Client: The target is a DUF2958 domain-containing protein from a Thermoanaerobaculia bacterium.

Target sequence: MNEPTATTPRHLEQLLPLLRRYVPATQLRFLWSLATDSEEAEAFANQLRELATTIDAMPLTYQGDRIARLHYFAPSADWWITELDAGDGTASHPRLEPQHQAFGLSRLFDDPELGYISLPELLRTPGVEIDLYWSPKSVEDLRARCAR

Starting binder sequence: MIKVEDYKNKKFKSKEEIIDTLVKAHLQSREVMYELIKLLIKKGDINADIAFEAMNRGKEAYSQ

This is the structural model for those sequences.
Amino acid sequence: MNEPTATTPRHLEQLLPLLRRYVPATQLRFLWSLATDSEEAEAFANQLRELATTIDAMPLTYQGDRIARLHYFAPSADWWITELDAGDGTASHPRLEPQHQAFGLSRLFDDPELGYISLPELLRTPGVEIDLYWSPKSVEDLRARCAR
Amino acid sequence: MIKVEDYKNKKFKSKEEIIDTLVKAHLQSREVMYELIKLLIKKGDINADIAFEAMNRGKEAYSQ
């Protein structure tokens, strides 16, 4: 009898294209290792599935409710995401790359600003991680916390 | 060998060096945390819930 297969659950591997677009590469490598090759693999796999479910359920551009459902952080910086660009793979201009962006509240300094966020640029930011324990909060609440 | 005066007096020569050093320290600390979590899970000393809490508490220290 062959050894049982699946060092990685098959449906988890189906999430990888999505997760690569939203999870910083170094962070994803560690989480993937825990989800596929550890004694707690199922718990970490469930965490990644929940994250993917949250991403899939995000409001699209112009459909948001001003609730940040994703949070990225780096030393002294935060990005709270309220909407994702639907992104059909077409460029907004013939000579531009297709858009991959989000909308939300960014705090790179003391004064937070609402606006568009380039996901490729965010994910390449040194030290950035996606917050795995984020509970949804409104932009209004986040601005009040930043004002302190 | 690094002297105490180097830490107190000349740790940082510019704003850019401060930022680079903090980013490197952050990356090292997160990497150590993840590798330690993997080892402790392998030993059976912690479970996933404890690992998740440790990752969250480390994040909160930087989010303040």
């Amino acid at each position: 009898m062959n050894e049982p297969t699946a060092t990685t659950p098959r449906h988890l591997e189906q999430l990888l294209p999505l997760l690569r677009r939203y999870v910083p590469a170094t962070q994803l490598r560690f989480l993937w290792s825990l989800a596929t090759d550890s004694e707690e693999a199922e718990a970490f796999a469930n965490q990644l599935r929940e994250l993917a479910t949250t991403i899939d359920a995000m409001p699209l551009t112009y459909q948001g409710d001003r609730i940040a459902r994703l949070h990225y952080f780096a030393p002294s910086a935060d990005w709270w995401i309220t909407e994702l660009d639907a992104g059909d793979g077409t460029a907004s201009h013939p000579r531009l790359e297709p858009q991959h962006q989000a909308f939300g509240l960014s705090r790179l300094f003391d004064d937070p600003e609402l606006g568009y966020i380039s996901l490729p640029e965010l994910l390449r930011t040194p030290g950035v991680e996606i917050d795995l324990y984020w509970s949804p909060k409104s932009v209004e609440d986040l601005r009040a916390r930043c004002a302190r | 060998m690094i002297k105490v005066e180097d830490y107190k007096n000349k740790k940082f020569k510019s704003k850019e060096e401060i930022i680079d050093t903090l980013v490197k320290a952050h990356l090292q600390s997160r990497e150590v945390m993840y590798e330690l979590i993997k080892l402790l899970i392998k030993k059976g000393d912690i479970n996933a819930d404890i690992a998740f809490e440790a990752m969250n508490r480390g994040k909160e220290a930087y989010s303040q």

Consultant: All structures and binding changes discussed here are computed predictions, not laboratory measurements.

Client: What does E35Y do in the binder's third helix, where E35 rests against target F30?

Consultant: Predicted affinity stays about the same. The tyrosine finds no lasting partner, so its ring appears to add little, and we keep the starting design as the parent.

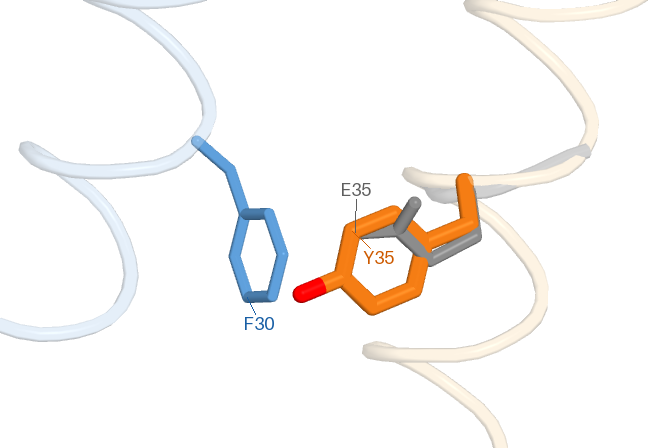
E35Y beside target F30, with the old side chain gray, the new one orange and target residues blue. In every panel, a dashed line is a polar contact in that particular model; only those that persist from model to model count as bonds in the text.

Client: In the fourth helix, binder F52 touches target A43, F44, Q47 and Y133. What about F52S?

Consultant: There is no real change in predicted affinity, and the parent stays. Serine retains only the contact with target Y133. Binder K38 gains a hydrogen bond to target S33, which might compensate, but the large ring seems dispensable here.

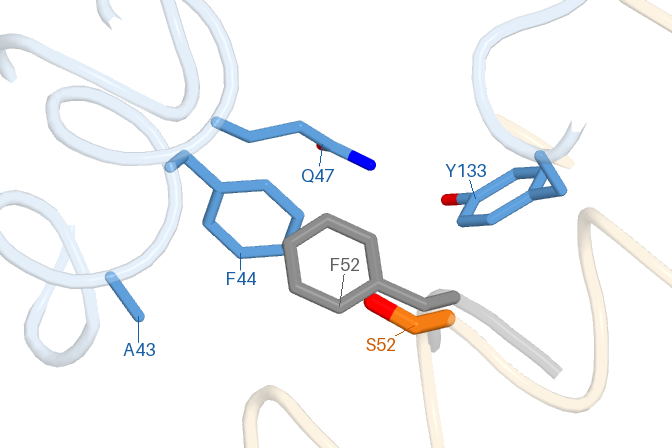
F52S with target A43, F44, Q47 and Y133.

Client: And E35K, back at the position against target F30?

Consultant: Predicted affinity increases greatly, making this the parent. Lysine still touches target F30, while binder H26 leaves target P75 and hydrogen-bonds to target E129. Since tyrosine did not help, removing the acid seems insufficient. A positive charge may suit a target with acidic residues such as E40 and E129, though K35 forms no salt bridge.

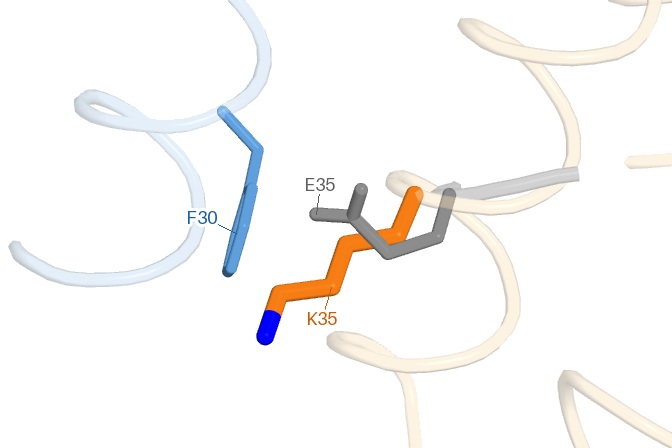
E35K with target F30.

Client: Q64R changes the binder's C-terminal residue, which has no steady partner. What happens?

Consultant: Predicted affinity holds level. Arginine also fails to engage the target, probably because the chain end is mobile, so it is not kept.

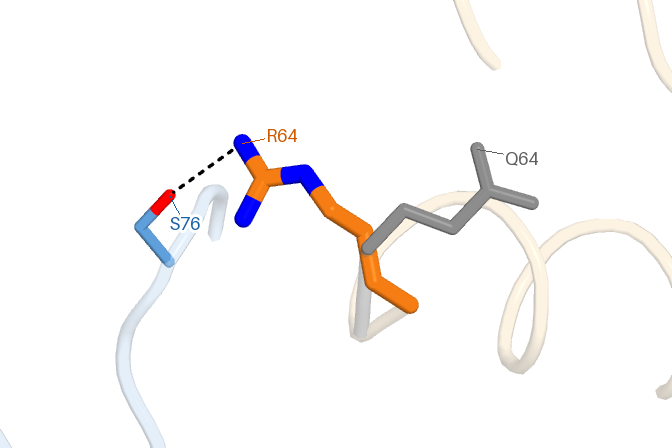
Q64R with target S76.

Client: In the fourth helix, binder K59 touches target F73 and forms a salt bridge with D131, while binder Y62 lies against target F73 and P75. How do K59Y and Y62R fare together?

Consultant: Predicted affinity decreases, and the parent stands. Y59 touches target H71 and F73 but cannot supply the salt bridge, and R62 only grazes the surface. Losing either the charge pair or the ring packing could be responsible.

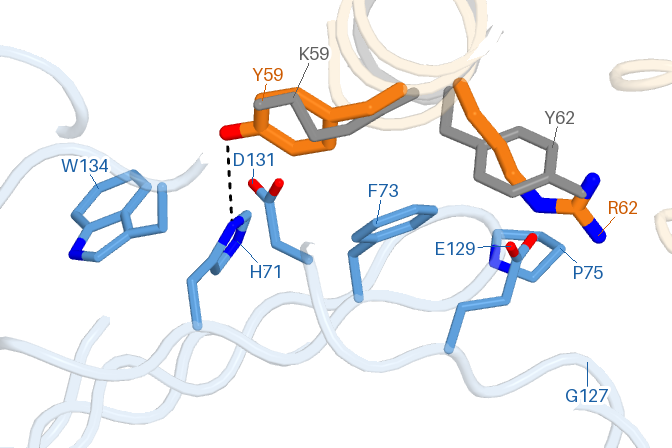
K59Y and Y62R with target H71, F73, P75, E129 and D131.

Client: Binder S63, at the end of that helix, has no stable contact. What does S63R do?

Consultant: It leaves predicted affinity essentially unchanged and is set aside. Arginine forms a salt bridge with target D78 but also approaches target R107, so attraction and repulsion may cancel.

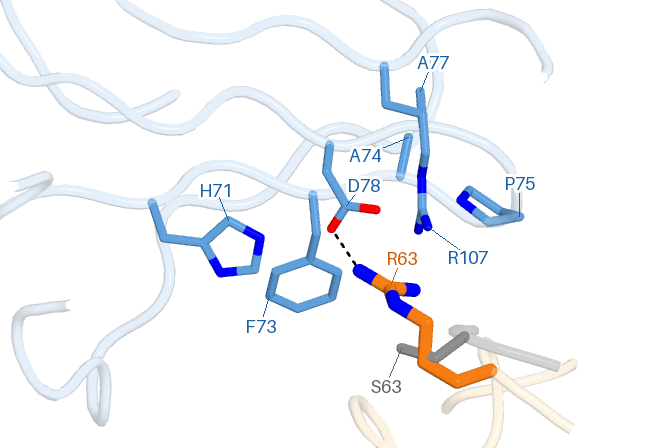
S63R with target A74, P75, A77, D78 and R107.

Client: What about E31K, in the third helix, where the parent's glutamate touches target F30?

Consultant: Predicted affinity is much the same, so E31 stays. Lysine makes the same contact, suggesting that charge matters little at this position.

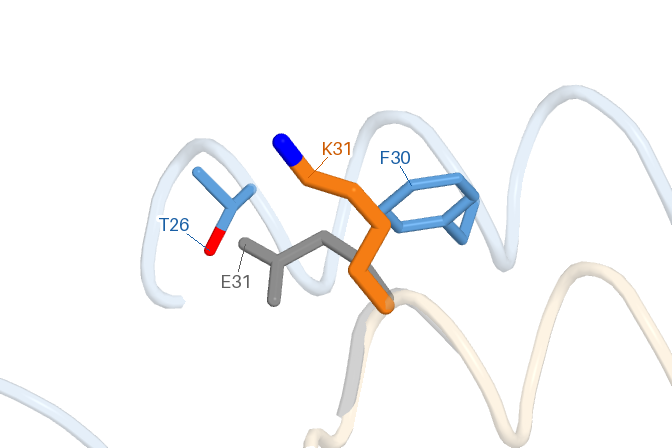
E31K with target T26 and F30.

Client: Consider R30E, A48N, A51R and Y62A. Binder R30 hydrogen-bonds to target T26 and the V128 backbone, and lies against G127 and E129. Binder A48 touches target E40, A51 grazes target F44, and Y62 covers target F73 and P75.

Consultant: Predicted affinity decreases sharply, and the design is dropped. No reliable binding arrangement emerges. R30E would put an acid beside target E129 and Y62A removes a packing ring, but neither can be singled out.

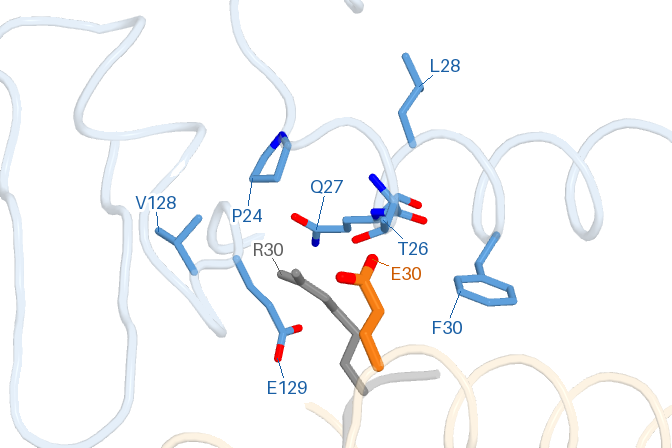
R30E in an overlay of the two designs, with target T26, V128 and E129.

Client: How about Y34P with Y62M? Binder Y34, in the third helix, hydrogen-bonds to target Q27 and touches F30, L31 and L34; binder Y62 rests on target F73 and P75.

Consultant: The result is a large decrease in predicted affinity, so neither is kept. Methionine preserves both of its position's contacts, whereas proline touches only target F30. Proline also disrupts helices, making it the likelier cause, though it is not tested alone.

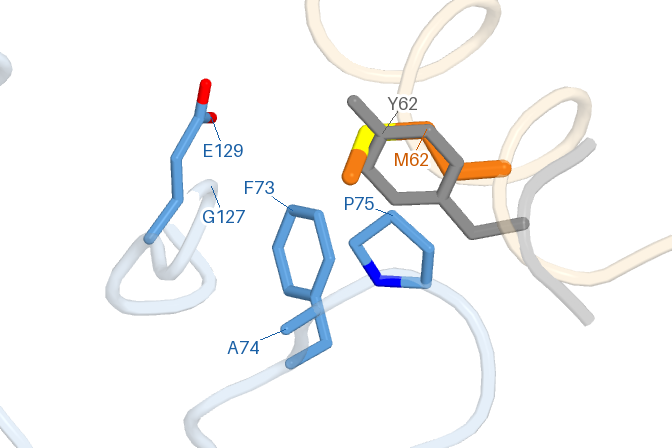
Y62M with target F73, A74 and P75.

Client: What of I41L, F52D, S63K and Q64R? Binder I41, in the third helix, meets target E39, E40 and F44, and F52 meets target A43, F44, Q47 and Y133. Binder S63 and Q64 are free.

Consultant: Predicted affinity decreases steeply, and the parent remains. The binder sits differently, with L41 against target Y133, K63 against target P75 and D52 near the like-charged target D131. Serine was tolerated at 52 in the starting design, so the added charge or the other mutations are likelier culprits than the missing ring.

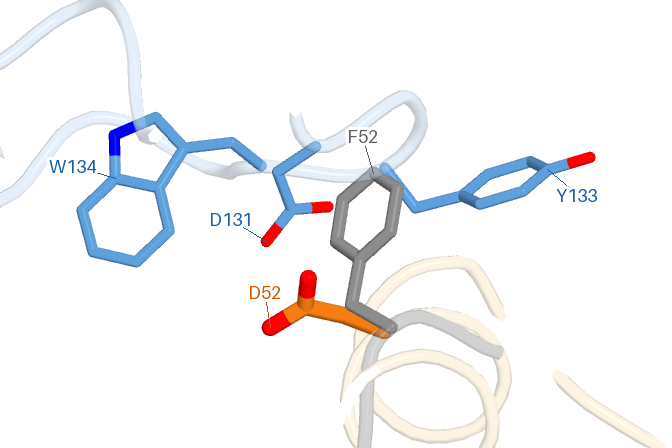
F52D in an overlay of the two designs, with target D131, Y133 and W134.

Client: And I41D, A48E, F52Y and K59R? Binder I41 and A48 both touch target E40, I41 and F52 share target F44, and K59 pairs with target D131.

Consultant: Again predicted affinity decreases greatly, and we discard the design. The model cannot place the binder with any certainty. Two new acids facing target E40 are plausible causes, although the milder mutations could contribute.

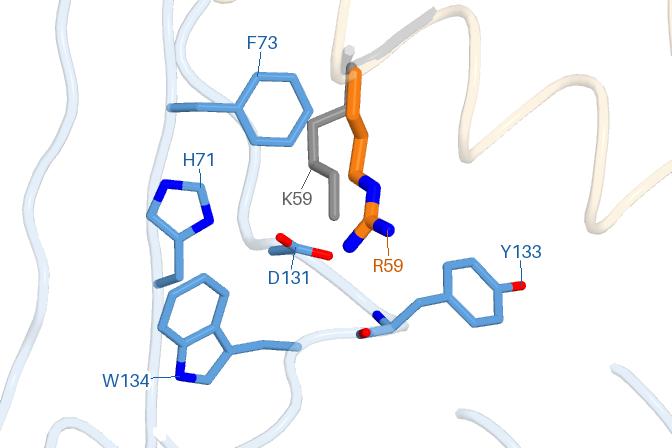
K59R in an overlay of the two designs, with target H71, F73 and D131.

Client: What happens with K10Y, in a binder loop, plus S63R? Neither original residue holds on to the target.

Consultant: Predicted affinity increases, and this becomes the parent. R63 pairs with target D78 and hydrogen-bonds to the backbone of target A74, P75 and A77, while Y10 stays clear of the interface. S63R alone was neutral, so K10Y may act indirectly or help position the arginine; the contacts do not settle how.

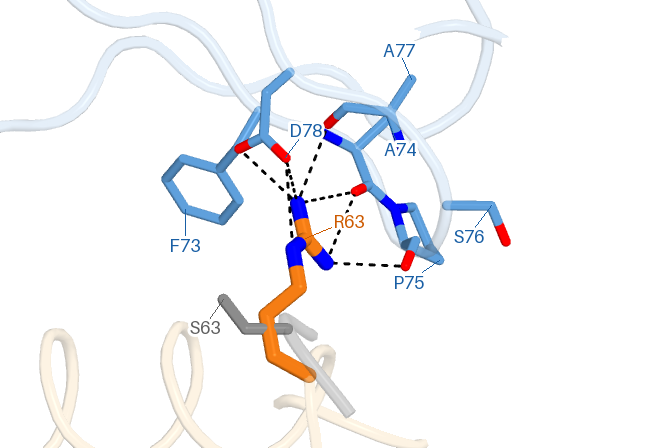
S63R with target A74, P75, A77 and D78.

Client: Now take E31W, I41Y, K59V and R63V. Binder E31 touches target T26 and F30, I41 touches target E39, E40 and F44, and K59 and R63 pair with target D131 and D78.

Consultant: There is a large decrease in predicted affinity, and none is carried forward. The binder moves, putting W31 against target Q101 and Y116, and Y41 against target L105, L114 and R143. Both salt bridges disappear, and the bulkier rings may fit the original site poorly.

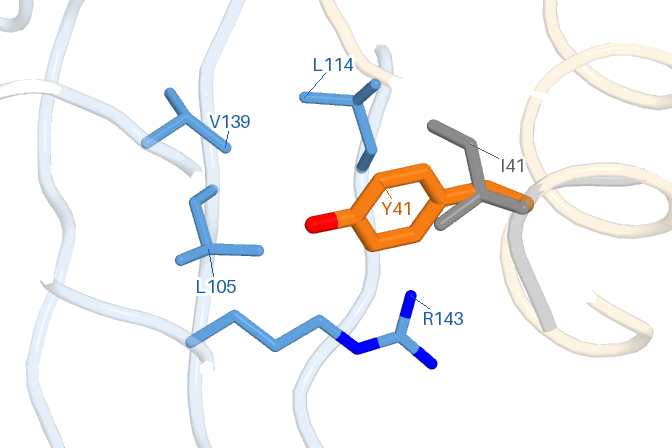
I41Y in an overlay of the two designs, with target L105, L114, V139 and R143.

Client: What about E16K, N47S, D49E and E53K? Binder N47, in a loop, brushes target E40. E16 in the second helix and D49 and E53 in the fourth have no regular partners.

Consultant: Predicted affinity increases, so all four enter the parent. They make little direct contact: S47 brushes target E40 and K53 grazes target Y133. Binder Y34, however, switches its hydrogen bond from target Q27 to E129. That adjustment or the more positive overall charge may help, but no single mutation can take the credit.

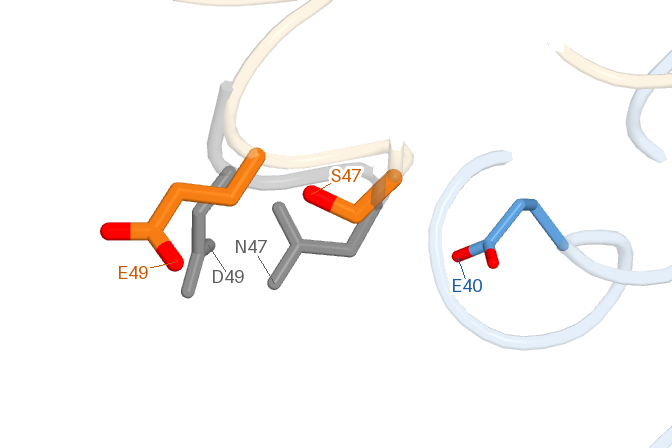
N47S and D49E with target E40.

Client: How do I37N, S47Y, M55F and Y62M fare? Binder I37 in the third helix and M55 in the fourth both touch target F30, S47 skims target E40, and Y62 covers target F73, A74 and P75.

Consultant: Predicted affinity decreases markedly, and the parent is retained. With no dependable placement, the cause is uncertain. Polar asparagine and a rigid phenylalanine could both upset the hydrophobic fit around target F30.

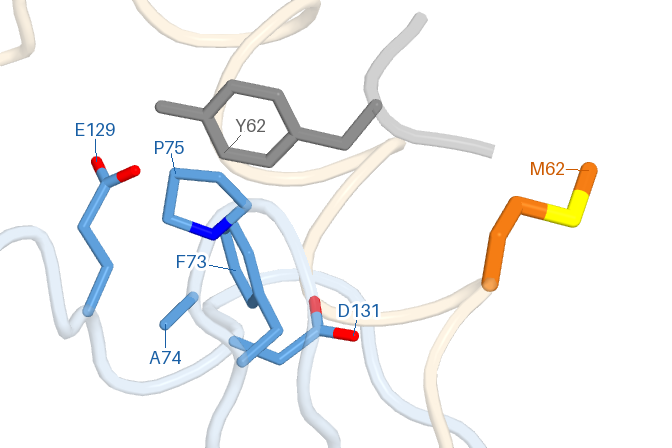
Y62M in an overlay of the two designs, with target F73, A74 and P75.

Client: And I37V, S47D, A51R and F52L? Binder I37 meets target F30, S47 and A51 lightly touch target E40 and F44 respectively, and F52 meets target F44, Q47 and Y133.

Consultant: This set is dropped after a steep decrease in predicted affinity. The complex is again poorly defined. Aspartate might repel target E40, and arginine might crowd target F44. Both designs containing A51R fare badly, but always alongside other mutations.

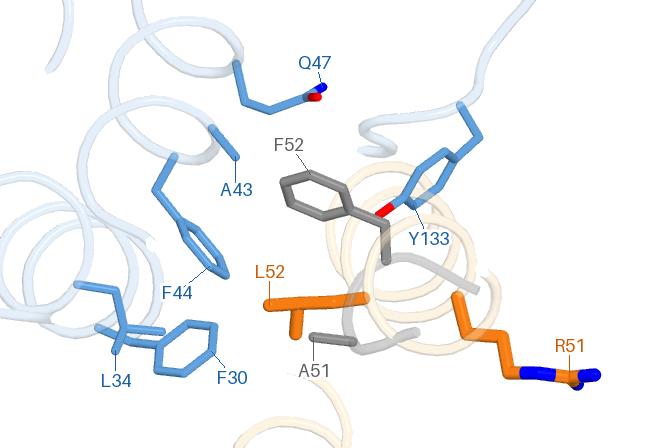
A51R and F52L in an overlay of the two designs, with target F30, F44, Q47 and Y133.

Client: What about R30Y, E31L, I37W and K59G? Binder R30 hydrogen-bonds to target T26 and V128, E31 touches target T26, I37 touches target F30, and K59 pairs with target D131.

Consultant: Predicted affinity decreases greatly, so the parent stays. No convincing binding mode is found. The design probably loses polar anchors on two helices, while tryptophan may be too bulky and glycine may loosen its helix.

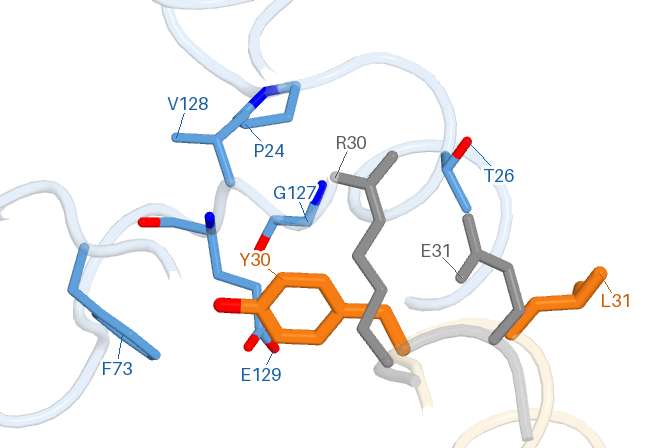
R30Y and E31L in an overlay of the two designs, with target T26, G127, V128 and E129.

Client: And Y34S with K59A? Binder Y34 touches target T26, Q27 and F30 and hydrogen-bonds to E129; binder K59 touches target F73 and pairs with D131.

Consultant: The decrease in predicted affinity is large, and neither is kept. S34 reaches only target F30 and A59 only target F73. Binder R30 gains a salt bridge with target E129, apparently too little to replace the lost packing and polar bonds.

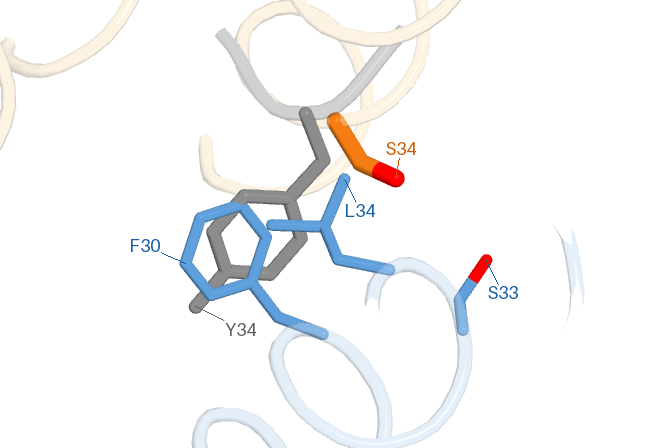
Y34S in an overlay of the two designs, with target F30, S33 and L34.

Client: Which design is best overall?

Consultant: The one carrying K10Y, E16K, E35K, N47S, D49E, E53K and S63R. Its predicted affinity increases greatly over the start, and its interface is modelled with confidence.

Final binder sequence: MIKVEDYKNYKFKSKKEIIDTLVKAHLQSREVMYKLIKLLIKKGDISAEIAFKAMNRGKEAYRQ

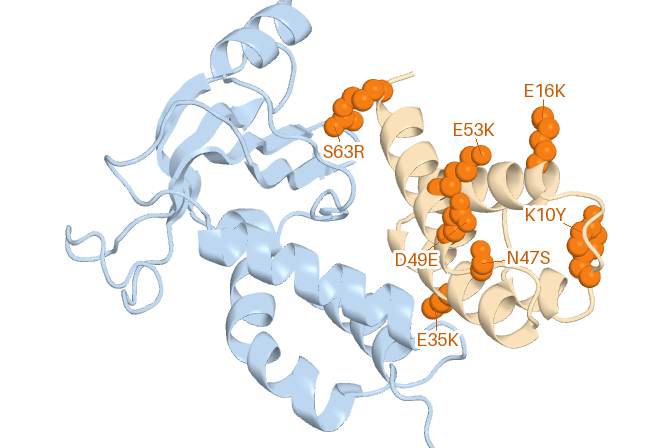
The final complex, with the target pale blue, the binder pale orange and side chains that differ from the start as orange spheres.

Client: What does this target want from a binder?

Consultant: The predictions favor a hydrophobic center bordered by polar anchors. Binder Y34, I37 and M55 gather around target F30, I41 and a small A48 meet target F44, and Y62 covers target F73 and P75. Binder H26, R30 and Y34 supply hydrogen bonds around target T26, V128 and E129, while basic K59 and R63 pair with target D131 and D78. Lysine at binder 35 gives the clearest single gain, despite lacking a steady contact in the final model. Binder positions 31 and 64 each tolerate a basic residue, and 52 tolerates serine in the starting design.

The predictions disfavor acids facing target E40, E129 or D131, proline or serine in place of binder Y34, extra bulk around target F30 and F44, and loss of binder K59. These warnings come from combined mutations, so they are less certain for any one position.